# Mutating a minibinder against a plant O-methyltransferase dimerisation domain

The target was a plant O-methyltransferase dimerisation domain-containing protein, and the sequence used may represent just one of its domains.

Target sequence: MTEADRTYMHLMIFKILSSTKGRVSVKQIHKAIEPNMRISIRSLQRYLNGLVTWGLVAKDGETPQGFTLTATAKLLFLDLAKGIEH

Starting minibinder, 70 residues: SENKIELYERALEELGKKNPKIEKKYRGKLERKLKEIEESGLSEEEKRRKKIFAAAFILVQAIDEEIESQ

Predicted starting complex, target first:
Amino acid sequence: MTEADRTYMHLMIFKILSSTKGRVSVKQIHKAIEPNMRISIRSLQRYLNGLVTWGLVAKDGETPQGFTLTATAKLLFLDLAKGIEH
Amino acid sequence: SENKIELYERALEELGKKNPKIEKKYRGKLERKLKEIEESGLSEEEKRRKKIFAAAFILVQAIDEEIESQ
């Protein structure tokens, strides 16, 4: 996956998490980005776990696992994520 | 908004504690891009906006590379 593709995926993940009320599962994220990007659910899970390690995404430990943006991610990236749509 | 560049630079420093090579690479990219924008003929408002977006993009790239390196 190219550097540009990875950056796009990162911004799409933030857009999805910022625009969805409540928690979002990996399957919901995958379905939303699938039309524009070929990535396996396993690879997406690995990437999301990396974002959790960096404190940008939080997981809730439920079944299925839910993901939300942290306060840090909103501070750093919310305006950027909003700008993508316009 | 003037504080946002500092926030991105601090985040890049935190990344460097785990991966100094990635920090050095992306700090260099950031410094070059900020200089390019500052030397542009754009209004001060447009320069500020471009600097914020550039820093955010560069931080995203740095984080993504660090995650991939694991």

The site was almost entirely helical. Its nonpolar side chains included target L11, W54, L75, L76, F77 and L80, along with L56 in a loop. Its polar and charged residues included E3, R6, T7, H10, R46, Y47 and D79.

The starting binder met target W54, L75, L76 and D79 with helix 1, reached E3 with helix 2, and laid helix 3 across much of the site. All structures were modelled, so every effect on binding described here is a prediction rather than a measurement. Each mutant was made from, and compared with, the best design up to that point, called the reference.

## E66H

The E66H mutant was expected to be a much weaker binder than the starting design. Binder E66, in helix 3, had rested against target W54 and formed a hydrogen bond with it. With histidine there, the complex could not be modelled reliably, leaving no new contacts to explain the drop. The starting design remained the reference.

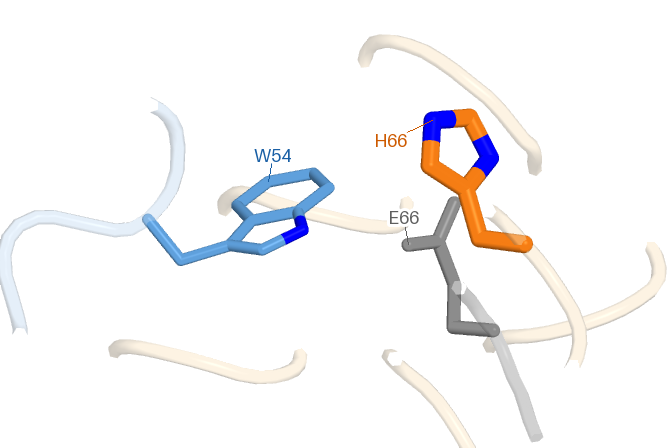
Binder mutation E66H beside target W54, with the old side chain in gray, the new one in orange and the target in blue. Only one of the repeated predictions is pictured each time, with dashes for its possible hydrogen bonds; the text counts only contacts that most of the models share.

## V60Y

A weaker binder was expected from V60Y, in helix 3. The valine had nestled among target T7, H10 and F77. Tyrosine may have been too bulky for that space, although the mutant gave no dependable bound structure in which to check this. Valine was kept.

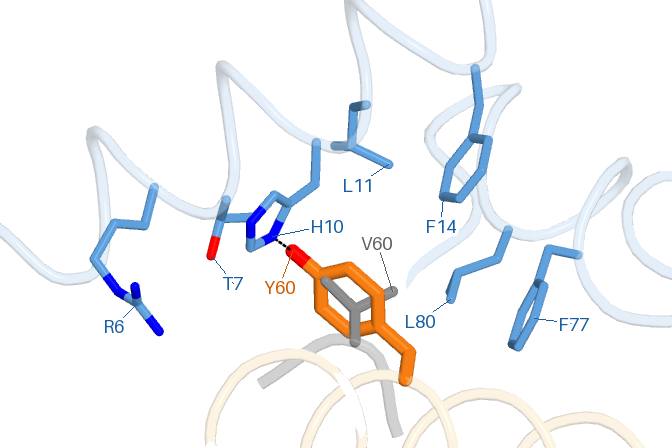
Binder mutation V60Y among target residues including T7, H10, L11 and F77.

## A11F

With A11F, the design was expected to be a much stronger binder. The helix 1 alanine had made no consistent contact with the target, whereas phenylalanine reached W54, L56 and L76. Binder L7 also gained target L76, while binder F57 lost target L11 and binder I63 lost target W54. Covering a hydrophobic patch that a methyl group could not reach probably outweighed those losses. This mutant became the reference.

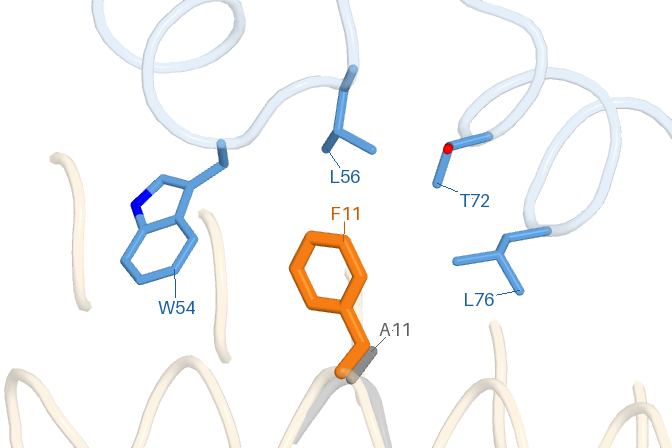
Binder mutation A11F with target W54, L56, T72 and L76.

## E65A

E65A was expected to make the design a stronger binder. The helix 3 glutamate had sat close to target E3, putting like charges together, and the alanine had no regular partner on the target. The gain therefore seemed to come from relieving repulsion, which can help without creating any contact. E65A joined A11F in the reference.

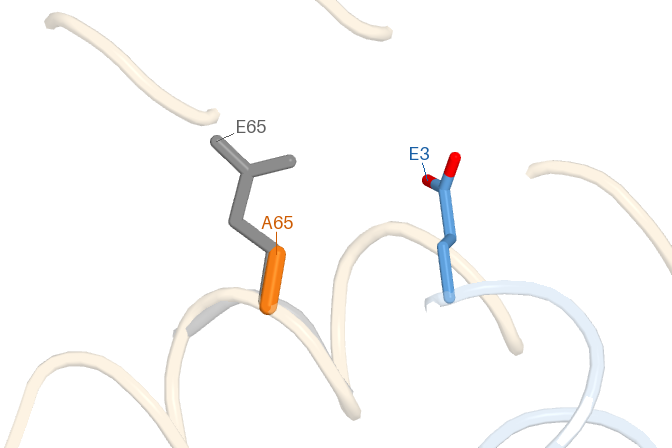
Binder mutation E65A near target E3.

## D64E

The D64E mutant was expected to be a weaker binder. Binder D64, in helix 3, had lain against target R6, H10 and Y47, hydrogen bonding to H10, Y47 and the T7 backbone. Glutamate kept the backbone bond and formed a salt bridge with R6, but lost Y47 and the bond to H10.

Elsewhere, binder E68 gained a hydrogen bond to target Y47, while binder L7 and I63 lost target L76 and H10, respectively. Since the charge was unchanged, the extra length was the likely problem. The mutation was not kept.

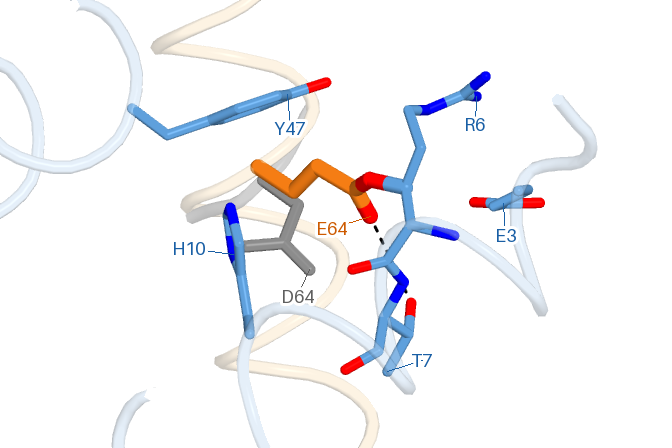
Binder mutation D64E with target E3, R6, T7, H10 and Y47.

## E66Y

Introducing E66Y was expected to give a weaker binder. Tyrosine still touched target W54 but lacked the glutamate's hydrogen bond, and binder I63 lost contact with target L56. Taken with the histidine result, this suggested that a rigid aromatic ring fitted poorly here. The reference retained E66.

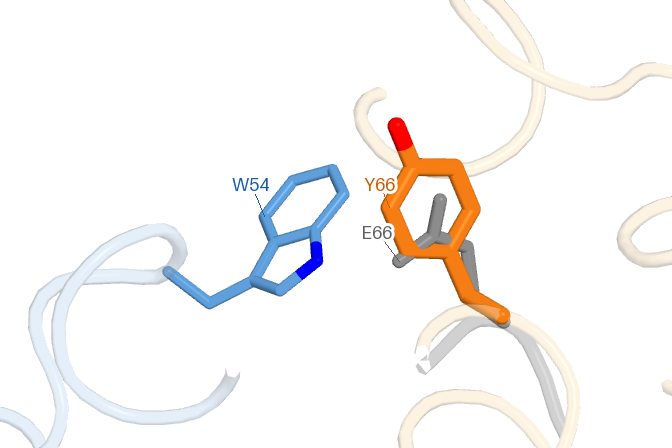
Binder mutation E66Y next to target W54.

## D64K

A much weaker binder was expected with D64K. Lysine stayed against target R6 and Y47, but gave up H10 and all of the aspartate's hydrogen bonds to the target. Binder K4 also lost its bond to the backbone of target L75. Length may again have been a liability, compounded by a positive charge near target R6. The mutant was set aside.

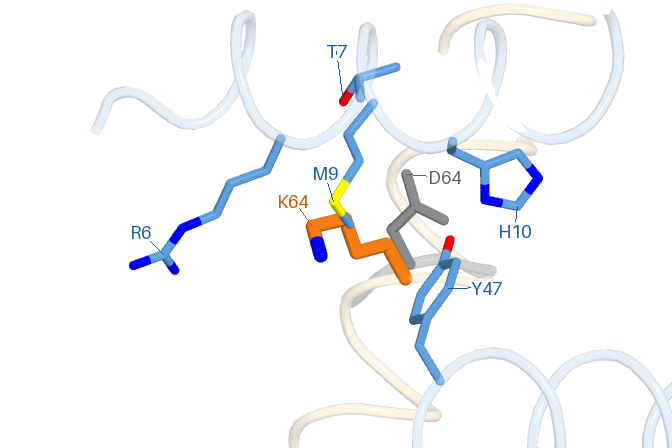
Binder mutation D64K with target R6, T7, M9, H10 and Y47.

## F11W

The F11W mutant was expected to be a weaker binder. Tryptophan preserved the phenylalanine's contacts with target W54, L56 and L76 and added T72, while binder I63 and I67 both gained target W54. These additions did not explain the decline. Possibly the larger, more polar indole suited the patch less well than a phenyl ring. F11 stayed in the reference.

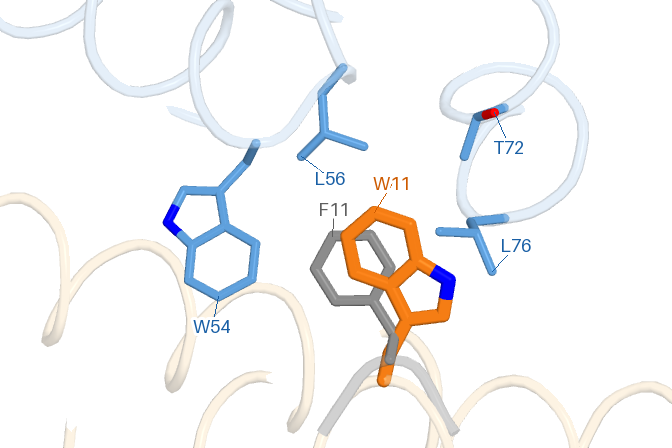
Binder mutation F11W with target W54, L56, T72 and L76.

## D64S

With D64S, the design was expected to be a stronger binder. Serine remained against target R6 and H10, without the aspartate's hydrogen bonds or its contact with Y47. Binder Y26, Q61 and I67 gained packing against target E3, T7 and W54, respectively. Meanwhile, binder K4 lost its salt bridge to target D79, and binder L7 lost target L75 and L76.

Both longer replacements had fared worse than aspartate, so compactness appeared to matter more here than hydrogen bonding, perhaps by letting helix 3 settle against the target. D64S was carried forward alongside A11F and E65A.

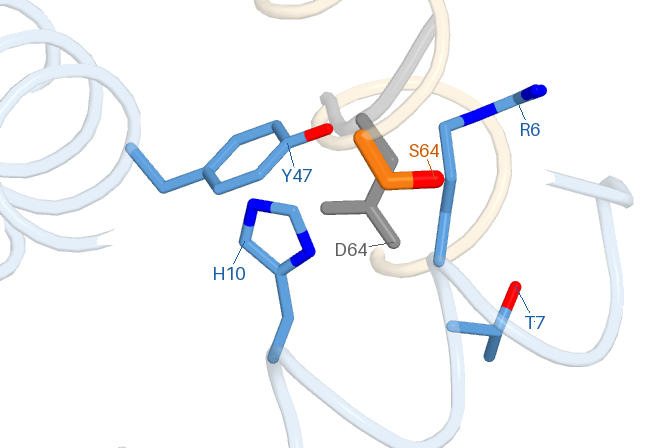
Binder mutation D64S with target R6, T7, H10 and Y47.

## L15E

L15E, in helix 1, was expected to produce a much weaker binder. Glutamate touched target W54, as leucine had. Binder F11, E14 and A56 picked up target T72, W54 and F77, respectively, while binder I63 lost F77. A plausible cause was the cost of drawing a carboxylate out of water and placing it against an aromatic surface. Leucine was retained.

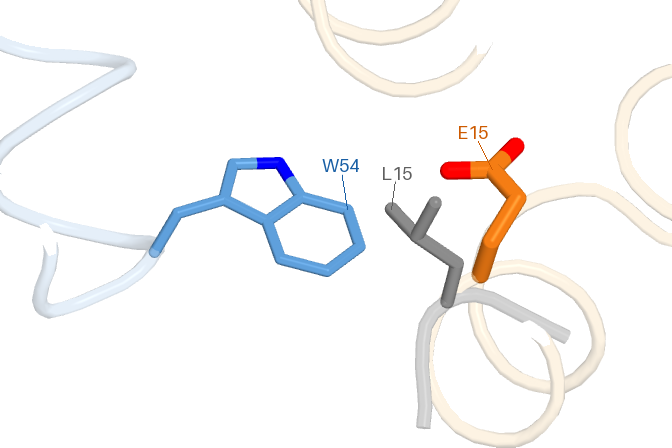
Binder mutation L15E beside target W54.

## E14M

The E14M mutant was expected to bind about as well as the reference. The helix 1 glutamate had only grazed target W54, and methionine made fuller contact with it. That brought no clear benefit, perhaps because the position lay at the rim of the interface. The reference was unchanged.

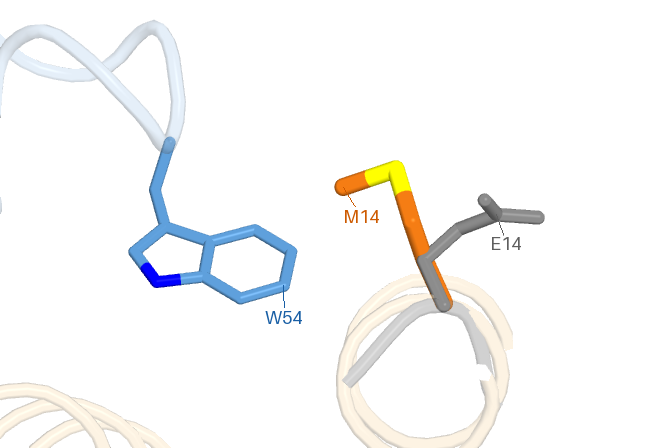
Binder mutation E14M near target W54.

## I63A

A much weaker binder was expected from I63A. In the reference, this helix 3 isoleucine lay against target L56 and F77, whereas alanine merely brushed H10. Binder F11 also lost target W54 and L76, and binder S64 lost target H10.

Binder L7 and V60 gained target L76 and H10, respectively, and binder E68 formed a salt bridge with target R6, but these did not compensate. The isoleucine probably both filled hydrophobic space and supported the packing of F11, and it was kept.

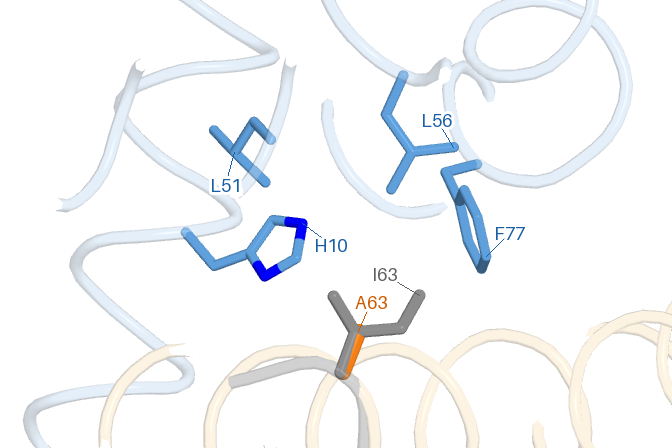
Binder mutation I63A with target H10, L51, L56 and F77.

## L15I

L15I was expected to leave binding essentially unchanged. Isoleucine took over the leucine's contact with target W54. Set beside the glutamate result, this suggested that the position needed nonpolar character more than a particular branching pattern. The reference kept L15.

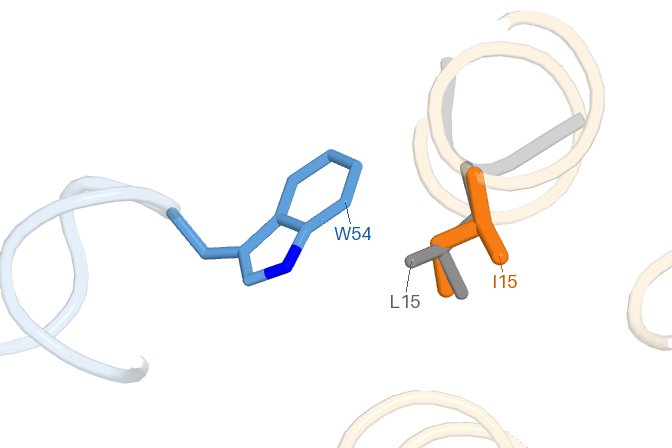
Binder mutation L15I beside target W54.

## Y26N

With Y26N, the design was expected to be a comparable binder. The helix 2 tyrosine had leaned on target E3 and hydrogen bonded to it, while asparagine made no lasting target contact. Binder K4 and L7 gained packing against target L75 and L76, respectively. Either the tyrosine had contributed little or these gains offset its loss. The mutation was not adopted.

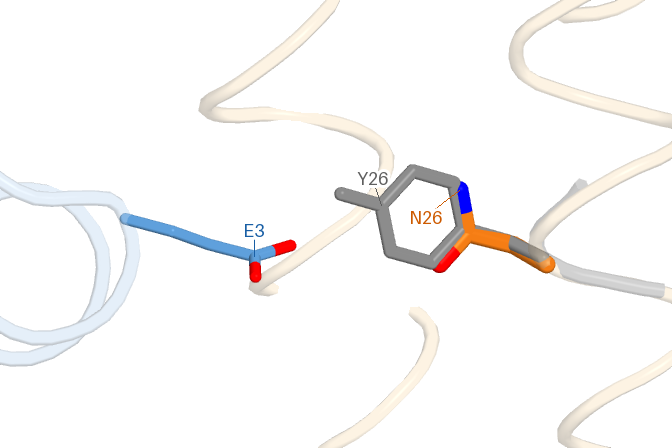
Binder mutation Y26N near target E3.

## F57Y

The F57Y mutant was expected to be neither a stronger nor a weaker binder. At this helix 3 position, both rings contacted target T7, L11 and L80. The added hydroxyl seemed to be tolerated without finding a hydrogen bond partner on the target. Phenylalanine stayed.

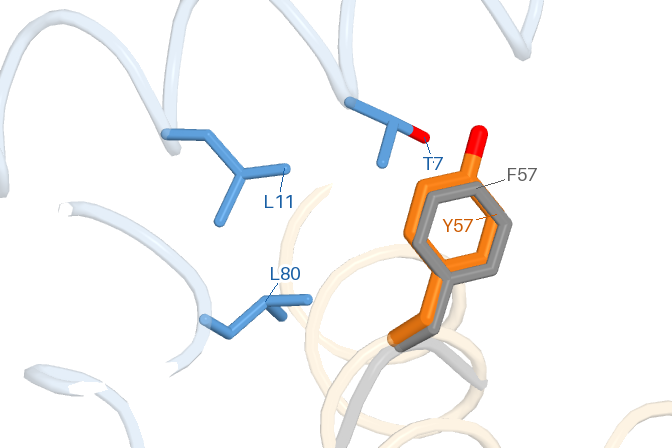
Binder mutation F57Y with target T7, L11 and L80.

## K18H

A binder of similar strength was expected from K18H, in helix 1. Histidine rested against target W54, as lysine had. Binder L7 gained target L75, while target W54 lost its hydrogen bond with binder E66 and its contact with binder I67. The lysine's charge thus appeared dispensable, but with no clear gain the reference stood.

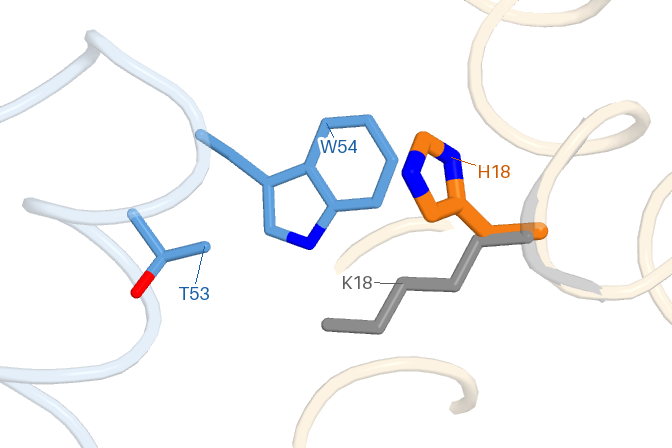
Binder mutation K18H with target T53 and W54.

## E66L

The E66L mutant was expected to bind about as strongly as the reference. Leucine maintained contact with target W54 without the hydrogen bond, and binder I67 lost touch with W54. This argued against the missing bond alone explaining the histidine and tyrosine results. Ring shape was a likelier cause, though those mutants had been made from earlier references. E66 was kept.

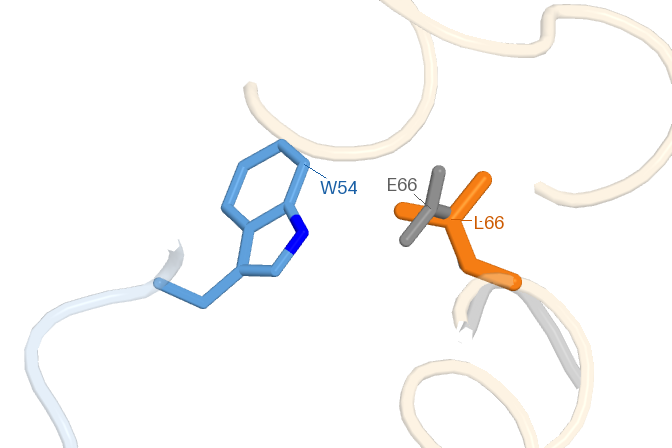
Binder mutation E66L next to target W54.

## A56M

A56M, in helix 3, was expected to yield a weaker binder. Alanine had touched target L80, and methionine reached F77 as well. Binder L7 gained target L75, but binder F57 and I67 lost target L80 and W54, respectively. The larger side chain may have won its contact by disturbing the packing along the helix. It was not carried forward.

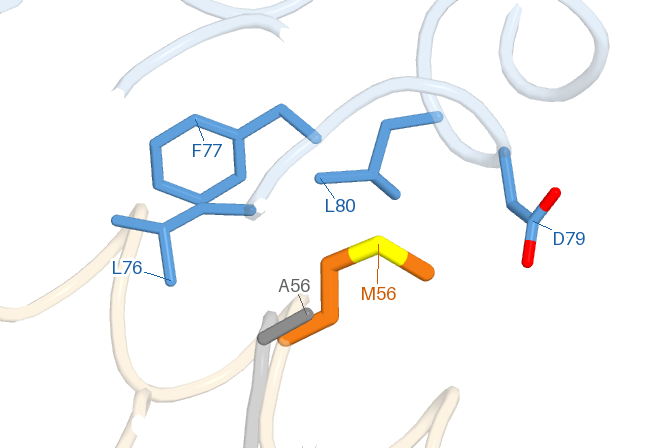
Binder mutation A56M with target L76, F77, D79 and L80.

## A11F, D64S and E65A together

The best design carried A11F, D64S and E65A. It was expected to be a much stronger binder than the starting design, and its interface was modelled with confidence.

Final sequence: SENKIELYERFLEELGKKNPKIEKKYRGKLERKLKEIEESGLSEEEKRRKKIFAAAFILVQAISAEIESQ

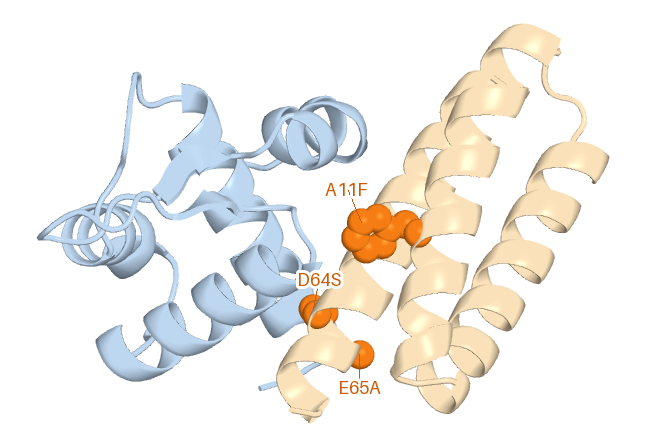
The whole final complex, with the target in pale blue, the binder in pale orange and the side chains that differ from the start as orange spheres.

The predictions favored a binder that covered target W54, L56, L76 and F77 with well-fitted hydrophobic side chains. On the binder, that meant phenylalanine at 11 over alanine or tryptophan, leucine or isoleucine at 15, and the bulk of isoleucine at 63. Binder A56 and V60 did better than the larger residues tried, while either phenylalanine or tyrosine served at 57. Binder positions 14, 18 and 26 each tolerated the replacement tested.

Near target E3, R6 and H10, the predictions favored small, uncharged binder residues: serine at 64 and alanine at 65. They disfavored long charged side chains at 64, an acid at 15 or 65, and histidine or tyrosine at 66, where glutamate and leucine both served. Across the site, suitable size and charge appeared to count for more than added contacts.